Biochemist: The target is a DUF2218 domain-containing protein from Actinomycetes: MPQAHAEVRTERAQRYLKQLASHLGERCEITEETDSTRITLPQDRATGHCLLTPRAETLTLHAEADTADDLASVQDVIGRHLERFGERDGLTVAWSAEQPQQ

The starting nanobody, numbered sequentially along its chain, is: EVQLVESGGGLVQPGGSLRLSCAASGFNFEDSFMYWVRQAPGKGLEWVSEINADGDDTKYPQSVRGRFTISRDNAKNTLYLQMNSLRPEDTAVYYCAKPDPFDSSKPPSIEGLVRGQGTLVTVSS

Structural biologist: All structures and effects here are computed predictions, judged at the interface, not measurements.

Biochemist: What does Asp31Asn + Ala53Glu + Asp100Leu do to the nanobody?

Structural biologist: Asp31 forms salt bridges with target Arg15 and Lys18, Ala53 grazes Arg15 and Gln19, and Asp100 pairs with Arg27. Predicted binding is reduced. Asn31 and Glu53 hydrogen-bond to target Gln19, but that probably cannot repay the lost charge pairs.

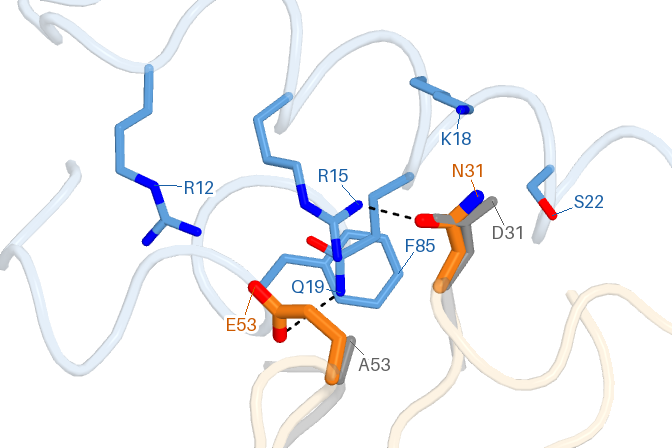
Asp31Asn + Ala53Glu near target Arg15, Lys18 and Gln19, with old side chains gray, new ones orange and target residues blue. Throughout, dashed lines are the polar contacts of just the one model drawn; a bond that most other predictions lack is treated as absent in the text.

Biochemist: And Asp31Glu + Pro99Leu + Ser104Thr?

Structural biologist: Besides its salt bridges, Asp31 hydrogen-bonds to target Ser22; Pro99 touches His23, and Ser104 meets Arg80 and His81. The predicted effect is negative. Leu99 shifts to target Arg84 and Thr104 reaches Asp76 and Val77. Glu31 keeps the bridges but loses the Ser22 hydrogen bond, and binder Glu30 loses its contacts, perhaps because its neighbor changes shape.

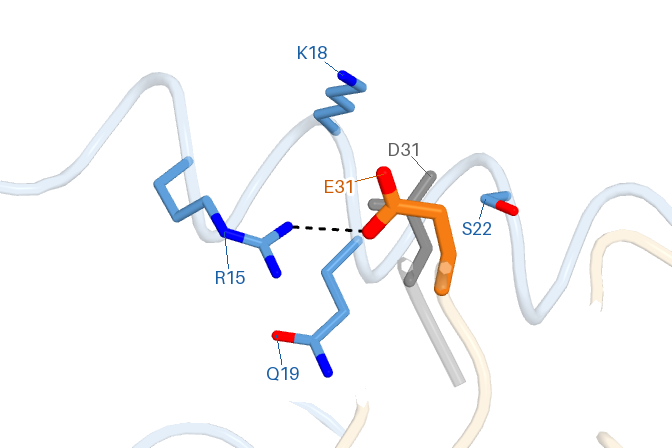
Asp31Glu beside target Arg15, Lys18 and Ser22.

Biochemist: What about Asn28Asp + Asp31Tyr?

Structural biologist: Both original residues hydrogen-bond to target Ser22. This mutant is predicted to weaken binding. Asp28 keeps its bond, while Tyr31 lies against target Arg15 and Lys18 without salt bridges, the likelier cost.

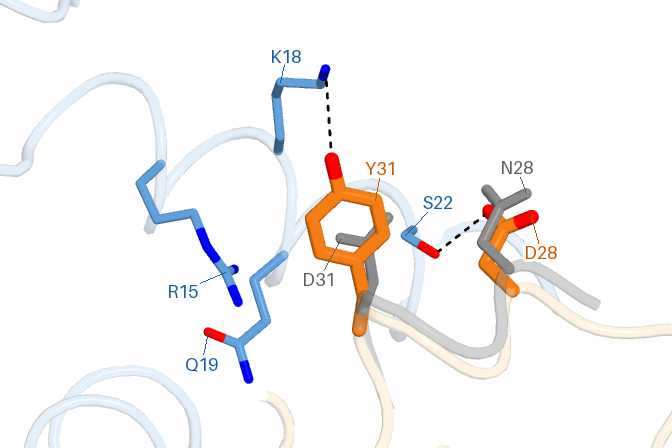
Asn28Asp + Asp31Tyr near target Arg15, Lys18 and Ser22.

Biochemist: How does Phe27Tyr + Asp56Glu fare?

Structural biologist: Phe27 brushes target Glu26, and Asp56 has a backbone hydrogen bond with Arg88. Predicted binding is greatly reduced. Tyr27 rests on target Glu26 and Glu56 pairs with Arg88, but binder Asp54 loses its bridge to target Arg12, and binder Glu30 its bond to Arg15. Those losses may contribute, though they hardly explain the size.

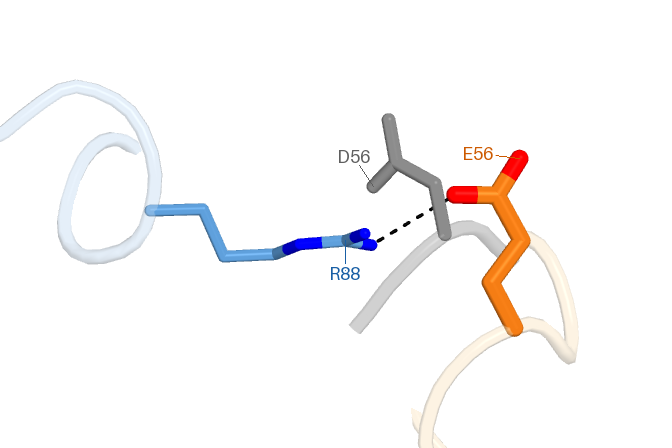
Asp56Glu beside target Arg88.

Biochemist: What happens with Pro101Val + Lys106Thr?

Structural biologist: In the CDR3 loop, Pro101 sits among target His23, Leu24, Glu26 and Arg27, and Lys106 leans on Arg84. Predicted binding is improved, so this becomes the working design. Val101 adds a backbone hydrogen bond with target His23, and Thr106 bonds to Arg84. Removing proline's ring may let the backbone settle better, but neither mutation is tested alone.

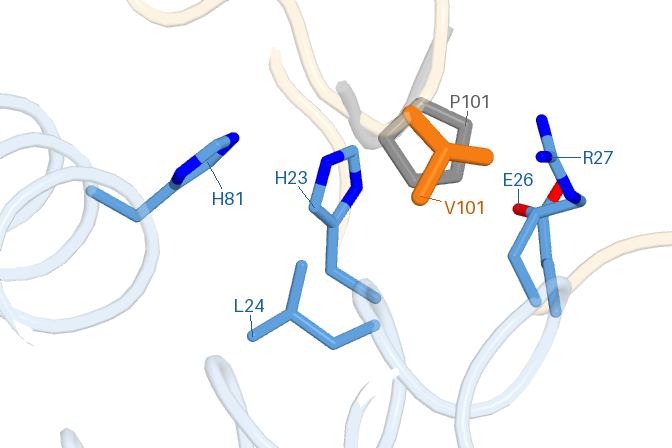
Pro101Val among target His23, Leu24, Glu26 and Arg27.

Biochemist: And Val101Asn + Phe102Glu?

Structural biologist: Val101 touches target Leu24, Glu26 and Arg27, while Phe102 nestles among Leu24, Arg27, Cys28, Pro42, Arg45 and Val77. The predicted effect is strongly negative. No reliable pose emerges; plausibly, this partly hydrophobic patch disfavors two polar replacements.

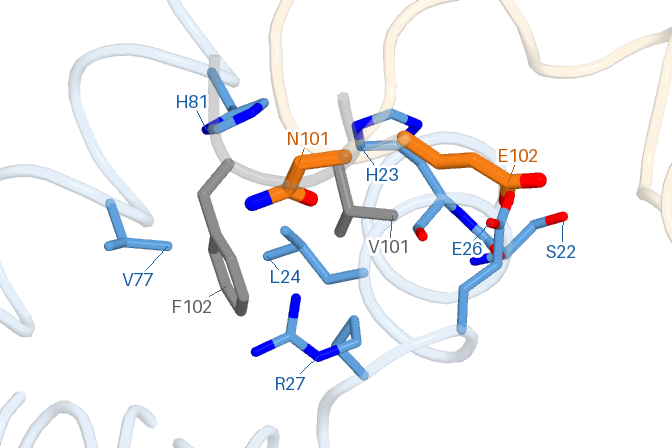
Val101Asn + Phe102Glu overlaid on the earlier pose, near target Leu24, Arg27 and Val77.

Biochemist: What of Asp57Ile + Phe102Asp?

Structural biologist: Asp57 rests against target Arg88, and Phe102 occupies that same patch. Predicted binding is reduced. Ile57 keeps its contact, and Asp102 forms salt bridges with target Arg27 and Arg45, which apparently cannot replace the ring's broad packing.

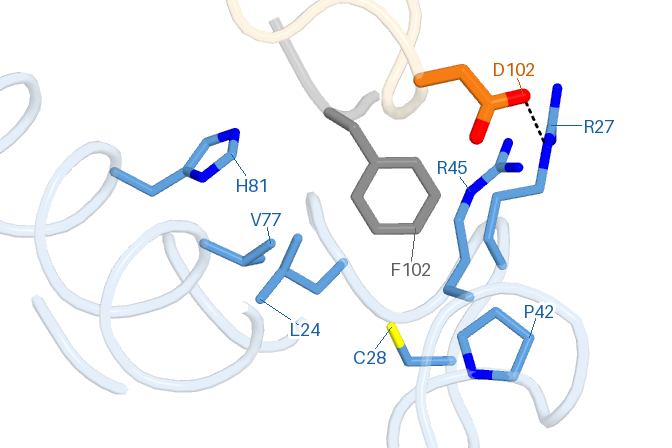
Phe102Asp among target Arg27, Pro42, Arg45 and Val77.

Biochemist: How about Phe33Leu + Ser104Thr?

Structural biologist: Phe33 contacts target Arg84 and Phe85, and Ser104 touches Arg80 and His81. The pair is predicted to strengthen binding, and both mutations are kept. Leu33 retains its partners, while Thr104 hydrogen-bonds to target Asp76 and packs against Val77 and Arg80. Its extra methyl may help, but Thr104 also appears in an earlier unfavorable mutant, so credit is uncertain.

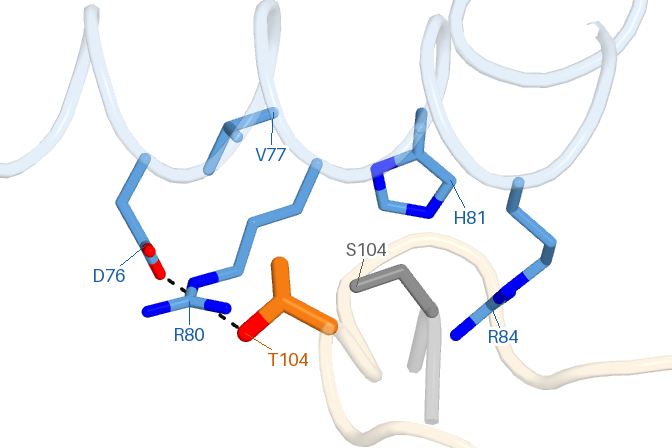
Ser104Thr near target Asp76, Val77 and Arg80.

Biochemist: What does Glu30Arg + Asp103Tyr do?

Structural biologist: Glu30 pairs with target Lys18, and Asp103 has backbone hydrogen bonds with His81 and Arg84. Predicted binding is sharply reduced. Arg30 finds no stable partner, and Tyr103 only skims target His81. Both mutations remove acids facing a basic surface, which probably adds to the cost of the lost bonds.

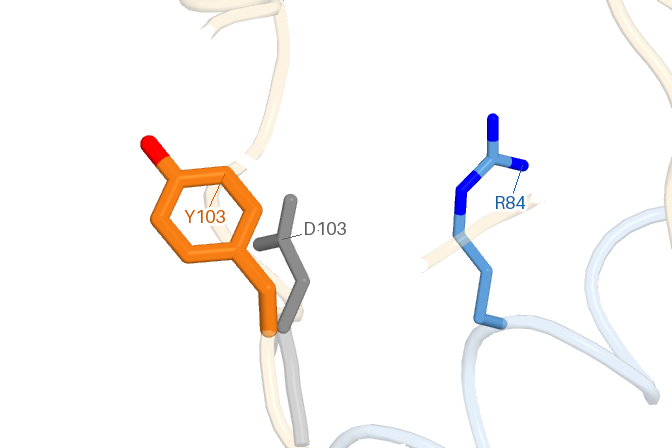
Asp103Tyr beside target Arg84.

Biochemist: And Asp31Tyr + Pro107Lys + Ile110Leu?

Structural biologist: Asp31 bridges target Arg15 and Lys18; the other two have no lasting target contact. The predicted effect is large and negative. Tyr31 keeps the packing without the bridges, and binder Glu30 loses its bridge too. Lys107 and Leu110 remain out of contact, though they might alter the loop's shape.

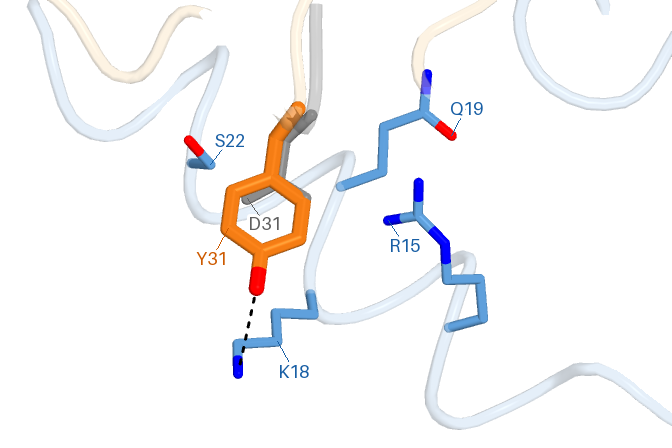
Asp31Tyr against target Arg15, Lys18, Gln19 and Ser22.

Biochemist: What about Asp31Phe + Pro99Leu?

Structural biologist: Asp31 holds those same bridges, and Pro99 now just grazes target His23 and Arg84. Predicted binding is essentially unchanged, so the working design stays. Phe31 packs without charge pairing, while Leu99 makes fuller contact with target His23 and Arg84. A loss and a gain may be cancelling.

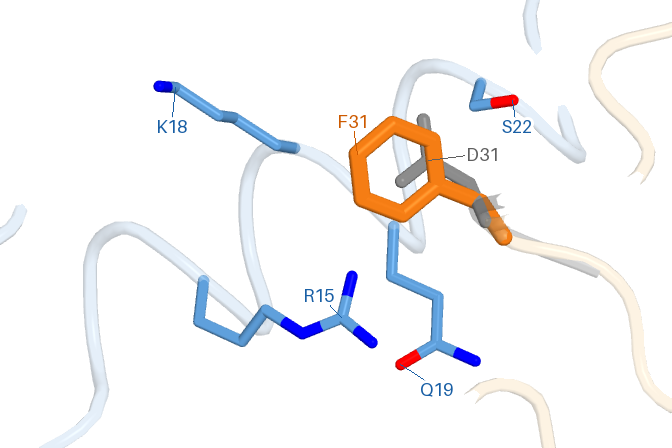
Asp31Phe against target Arg15, Lys18, Gln19 and Ser22.

Biochemist: How does Asn28Asp + Pro99Leu + Thr106Lys fare?

Structural biologist: Asn28 bonds to target Ser22, Pro99 skims His23 and Arg84, and Thr106 no longer has a stable partner. The predicted effect is positive, and all three enter the working design. Asp28 keeps the bond, the restored Lys106 stays uninvolved, and Leu99 presses against target His23 and Arg84. That packing is the visible gain, though Asp28's charge could also help.

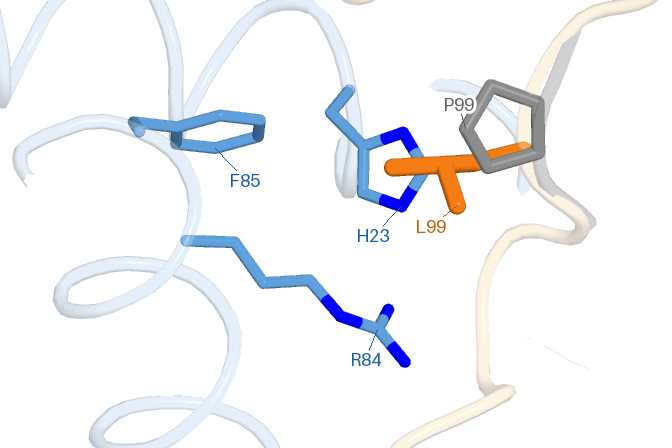
Pro99Leu near target His23, Arg84 and Phe85.

Biochemist: What happens with Leu33Arg + Asp56Ser + Asp103Glu?

Structural biologist: Leu33 lies against target Arg84 and Phe85, Asp56 now pairs with Arg88, and Asp103 bonds with His81 and Arg84. This is predicted to weaken binding greatly. The placement is too uncertain to read contacts, but adding an arginine near target Arg84 while removing Arg88's partner is probably unfavorable.

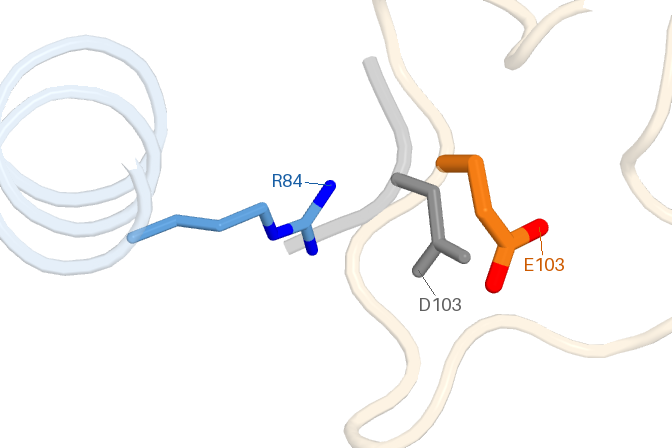
Asp103Glu beside target Arg84.

Biochemist: And Asp28His + Asp31Tyr + Val101Tyr?

Structural biologist: Both aspartates hydrogen-bond to target Ser22, and Val101 contacts Leu24, Glu26 and Arg27. Predicted binding is much reduced. The Ser22 bonds and Asp31's bridges disappear. Tyr101 bonds to target Glu26 but leaves Leu24, and binder Lys98 loses its bridge to Glu26. The damage is probably shared between the two loops.

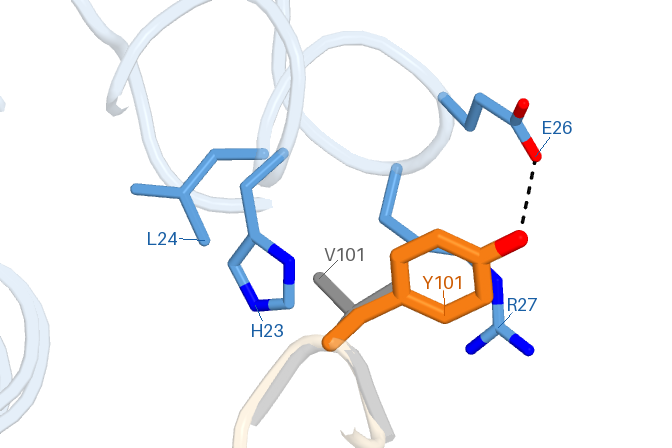
Val101Tyr among target His23, Leu24, Glu26 and Arg27.

Biochemist: What of Asp31Glu + Val101Pro?

Structural biologist: Asp31 pairs with target Arg15 and Lys18, and Val101 has backbone bonds with His23 and His81. The predicted effect is strongly negative. Glu31 bridges only target Lys18, while Pro101 loses the His23 bond and Leu24 contact. Keeping the charges alone seems insufficient.

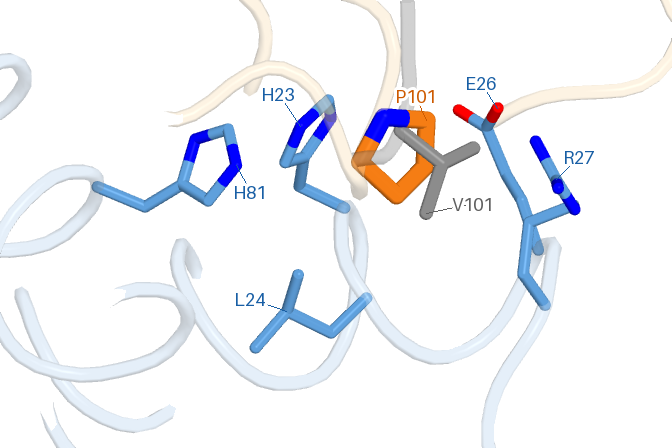
Val101Pro near target His23, Leu24 and His81.

Biochemist: How about Asp56Asn + Phe102Asn + Ser105Tyr?

Structural biologist: Asp56 pairs with target Arg88, Phe102 fills the patch around Pro42 and Val77, and Ser105 has a backbone bond with Arg84. Predicted binding is greatly reduced. Without a dependable pose the new contacts are unknown, but losing both the ring and a salt bridge is a plausible cause.

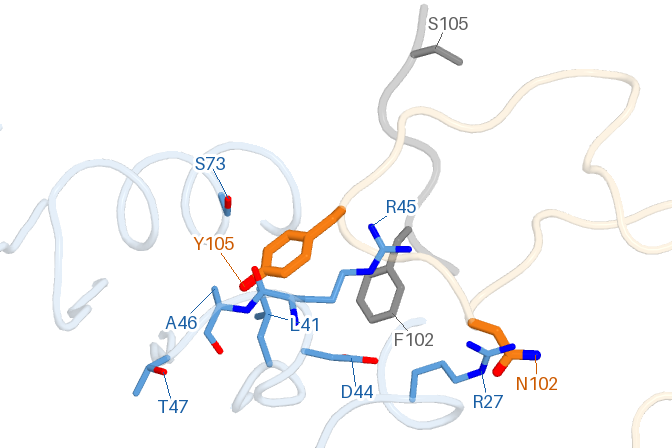
Phe102Asn + Ser105Tyr overlaid on the earlier pose, near target Arg27, Leu41 and Arg45.

Biochemist: And Asp31Glu + Asp100Pro + Val101Pro?

Structural biologist: Asp31 bridges target Arg15 and Lys18, Asp100 lightly touches His23 and His81, and Val101 meets Leu24, Glu26 and Arg27. Predicted binding is reduced. Here Glu31 keeps both bridges and both prolines have backbone bonds with target His23. Still, the hydrogen bond from position 31 to target Ser22, binder Glu30's contacts and position 101's packing against target Leu24 are missing, which may explain the drop.

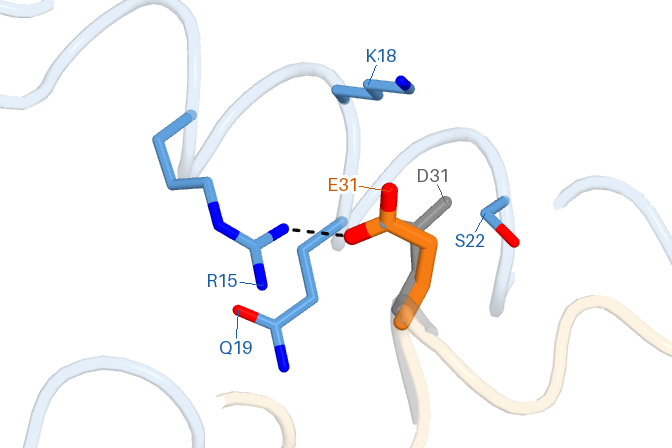
Asp31Glu near target Arg15, Lys18, Gln19 and Ser22.

Biochemist: What does Asp31Tyr + Asn52Gln + Val101Pro do?

Structural biologist: Asp31 and Val101 start with those same partners, and Asn52, in CDR2, grazes target Arg88. The mutant is predicted to weaken binding sharply. Gln52 bonds to the backbone of target Arg84 and touches Phe85. That is probably outweighed by the salt bridges lost at binder positions 30, 31 and 54, and by Pro101 leaving target Leu24.

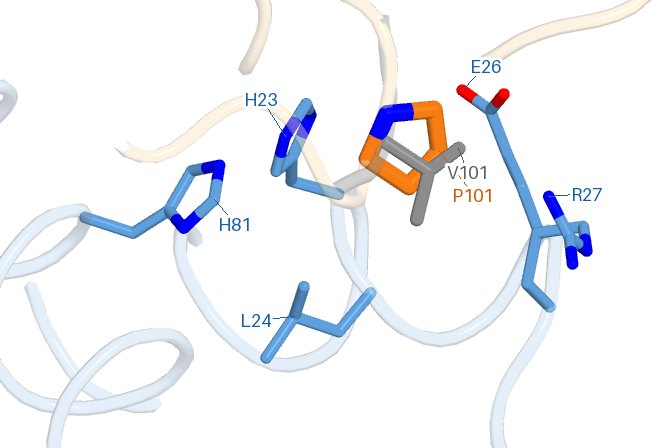
Val101Pro among target His23, Leu24, Glu26 and Arg27.

Biochemist: What about Asp28Tyr + Asp31Arg + Lys98His?

Structural biologist: Asp28 bonds to target Ser22, Asp31 bridges Arg15 and Lys18, and Lys98 pairs with Glu26. The predicted effect is strongly negative. The nanobody cannot be placed reliably, though Arg31 would presumably be repelled by the residues that attract aspartate.

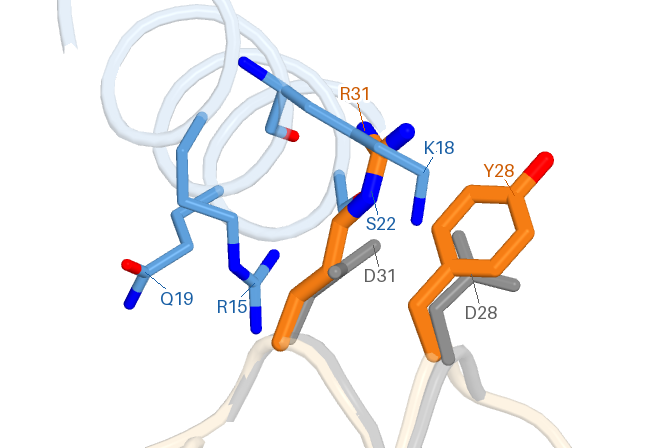
Asp28Tyr + Asp31Arg overlaid on the earlier pose, near target Arg15, Lys18 and Ser22.

Biochemist: Which design comes out best overall?

Structural biologist: The working design, with Asn28Asp + Phe33Leu + Pro99Leu + Pro101Val + Ser104Thr. Its predicted binding is greatly improved over the start, and its sequence is: EVQLVESGGGLVQPGGSLRLSCAASGFDFEDSLMYWVRQAPGKGLEWVSEINADGDDTKYPQSVRGRFTISRDNAKNTLYLQMNSLRPEDTAVYYCAKLDVFDTSKPPSIEGLVRGQGTLVTVSS

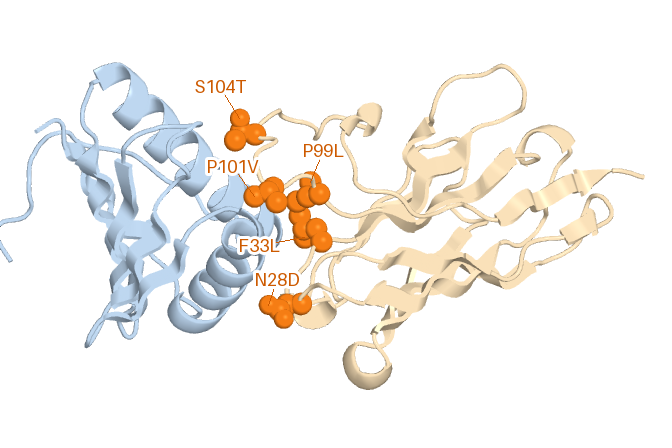
The final complex, with the target pale blue, the binder pale orange and side chains that differ from the start as orange spheres.

Biochemist: So what does this target want from a binder?

Structural biologist: The predictions favor acids in CDR1 and CDR2 facing its basic surface: Glu30, Asp31 and Asp54 toward target Arg12, Arg15 and Lys18, and Asp56 toward Arg88. At binder positions 28 and 31, short aspartates also hydrogen-bond to target Ser22.

Elsewhere they favor nonpolar packing: Leu33 and Leu99 against target Arg84, compact Val101 against Leu24, and aromatic Phe102 in the patch around Pro42 and Val77. Binder Lys98, Asp103 and Thr104 supply nearby polar contacts.

They disfavor arginine at binder positions 30, 31 or 33, glutamate or tyrosine at 31, proline or tyrosine at 101, and polar replacements for Phe102. Since every mutant combines mutations, each preference remains an inference.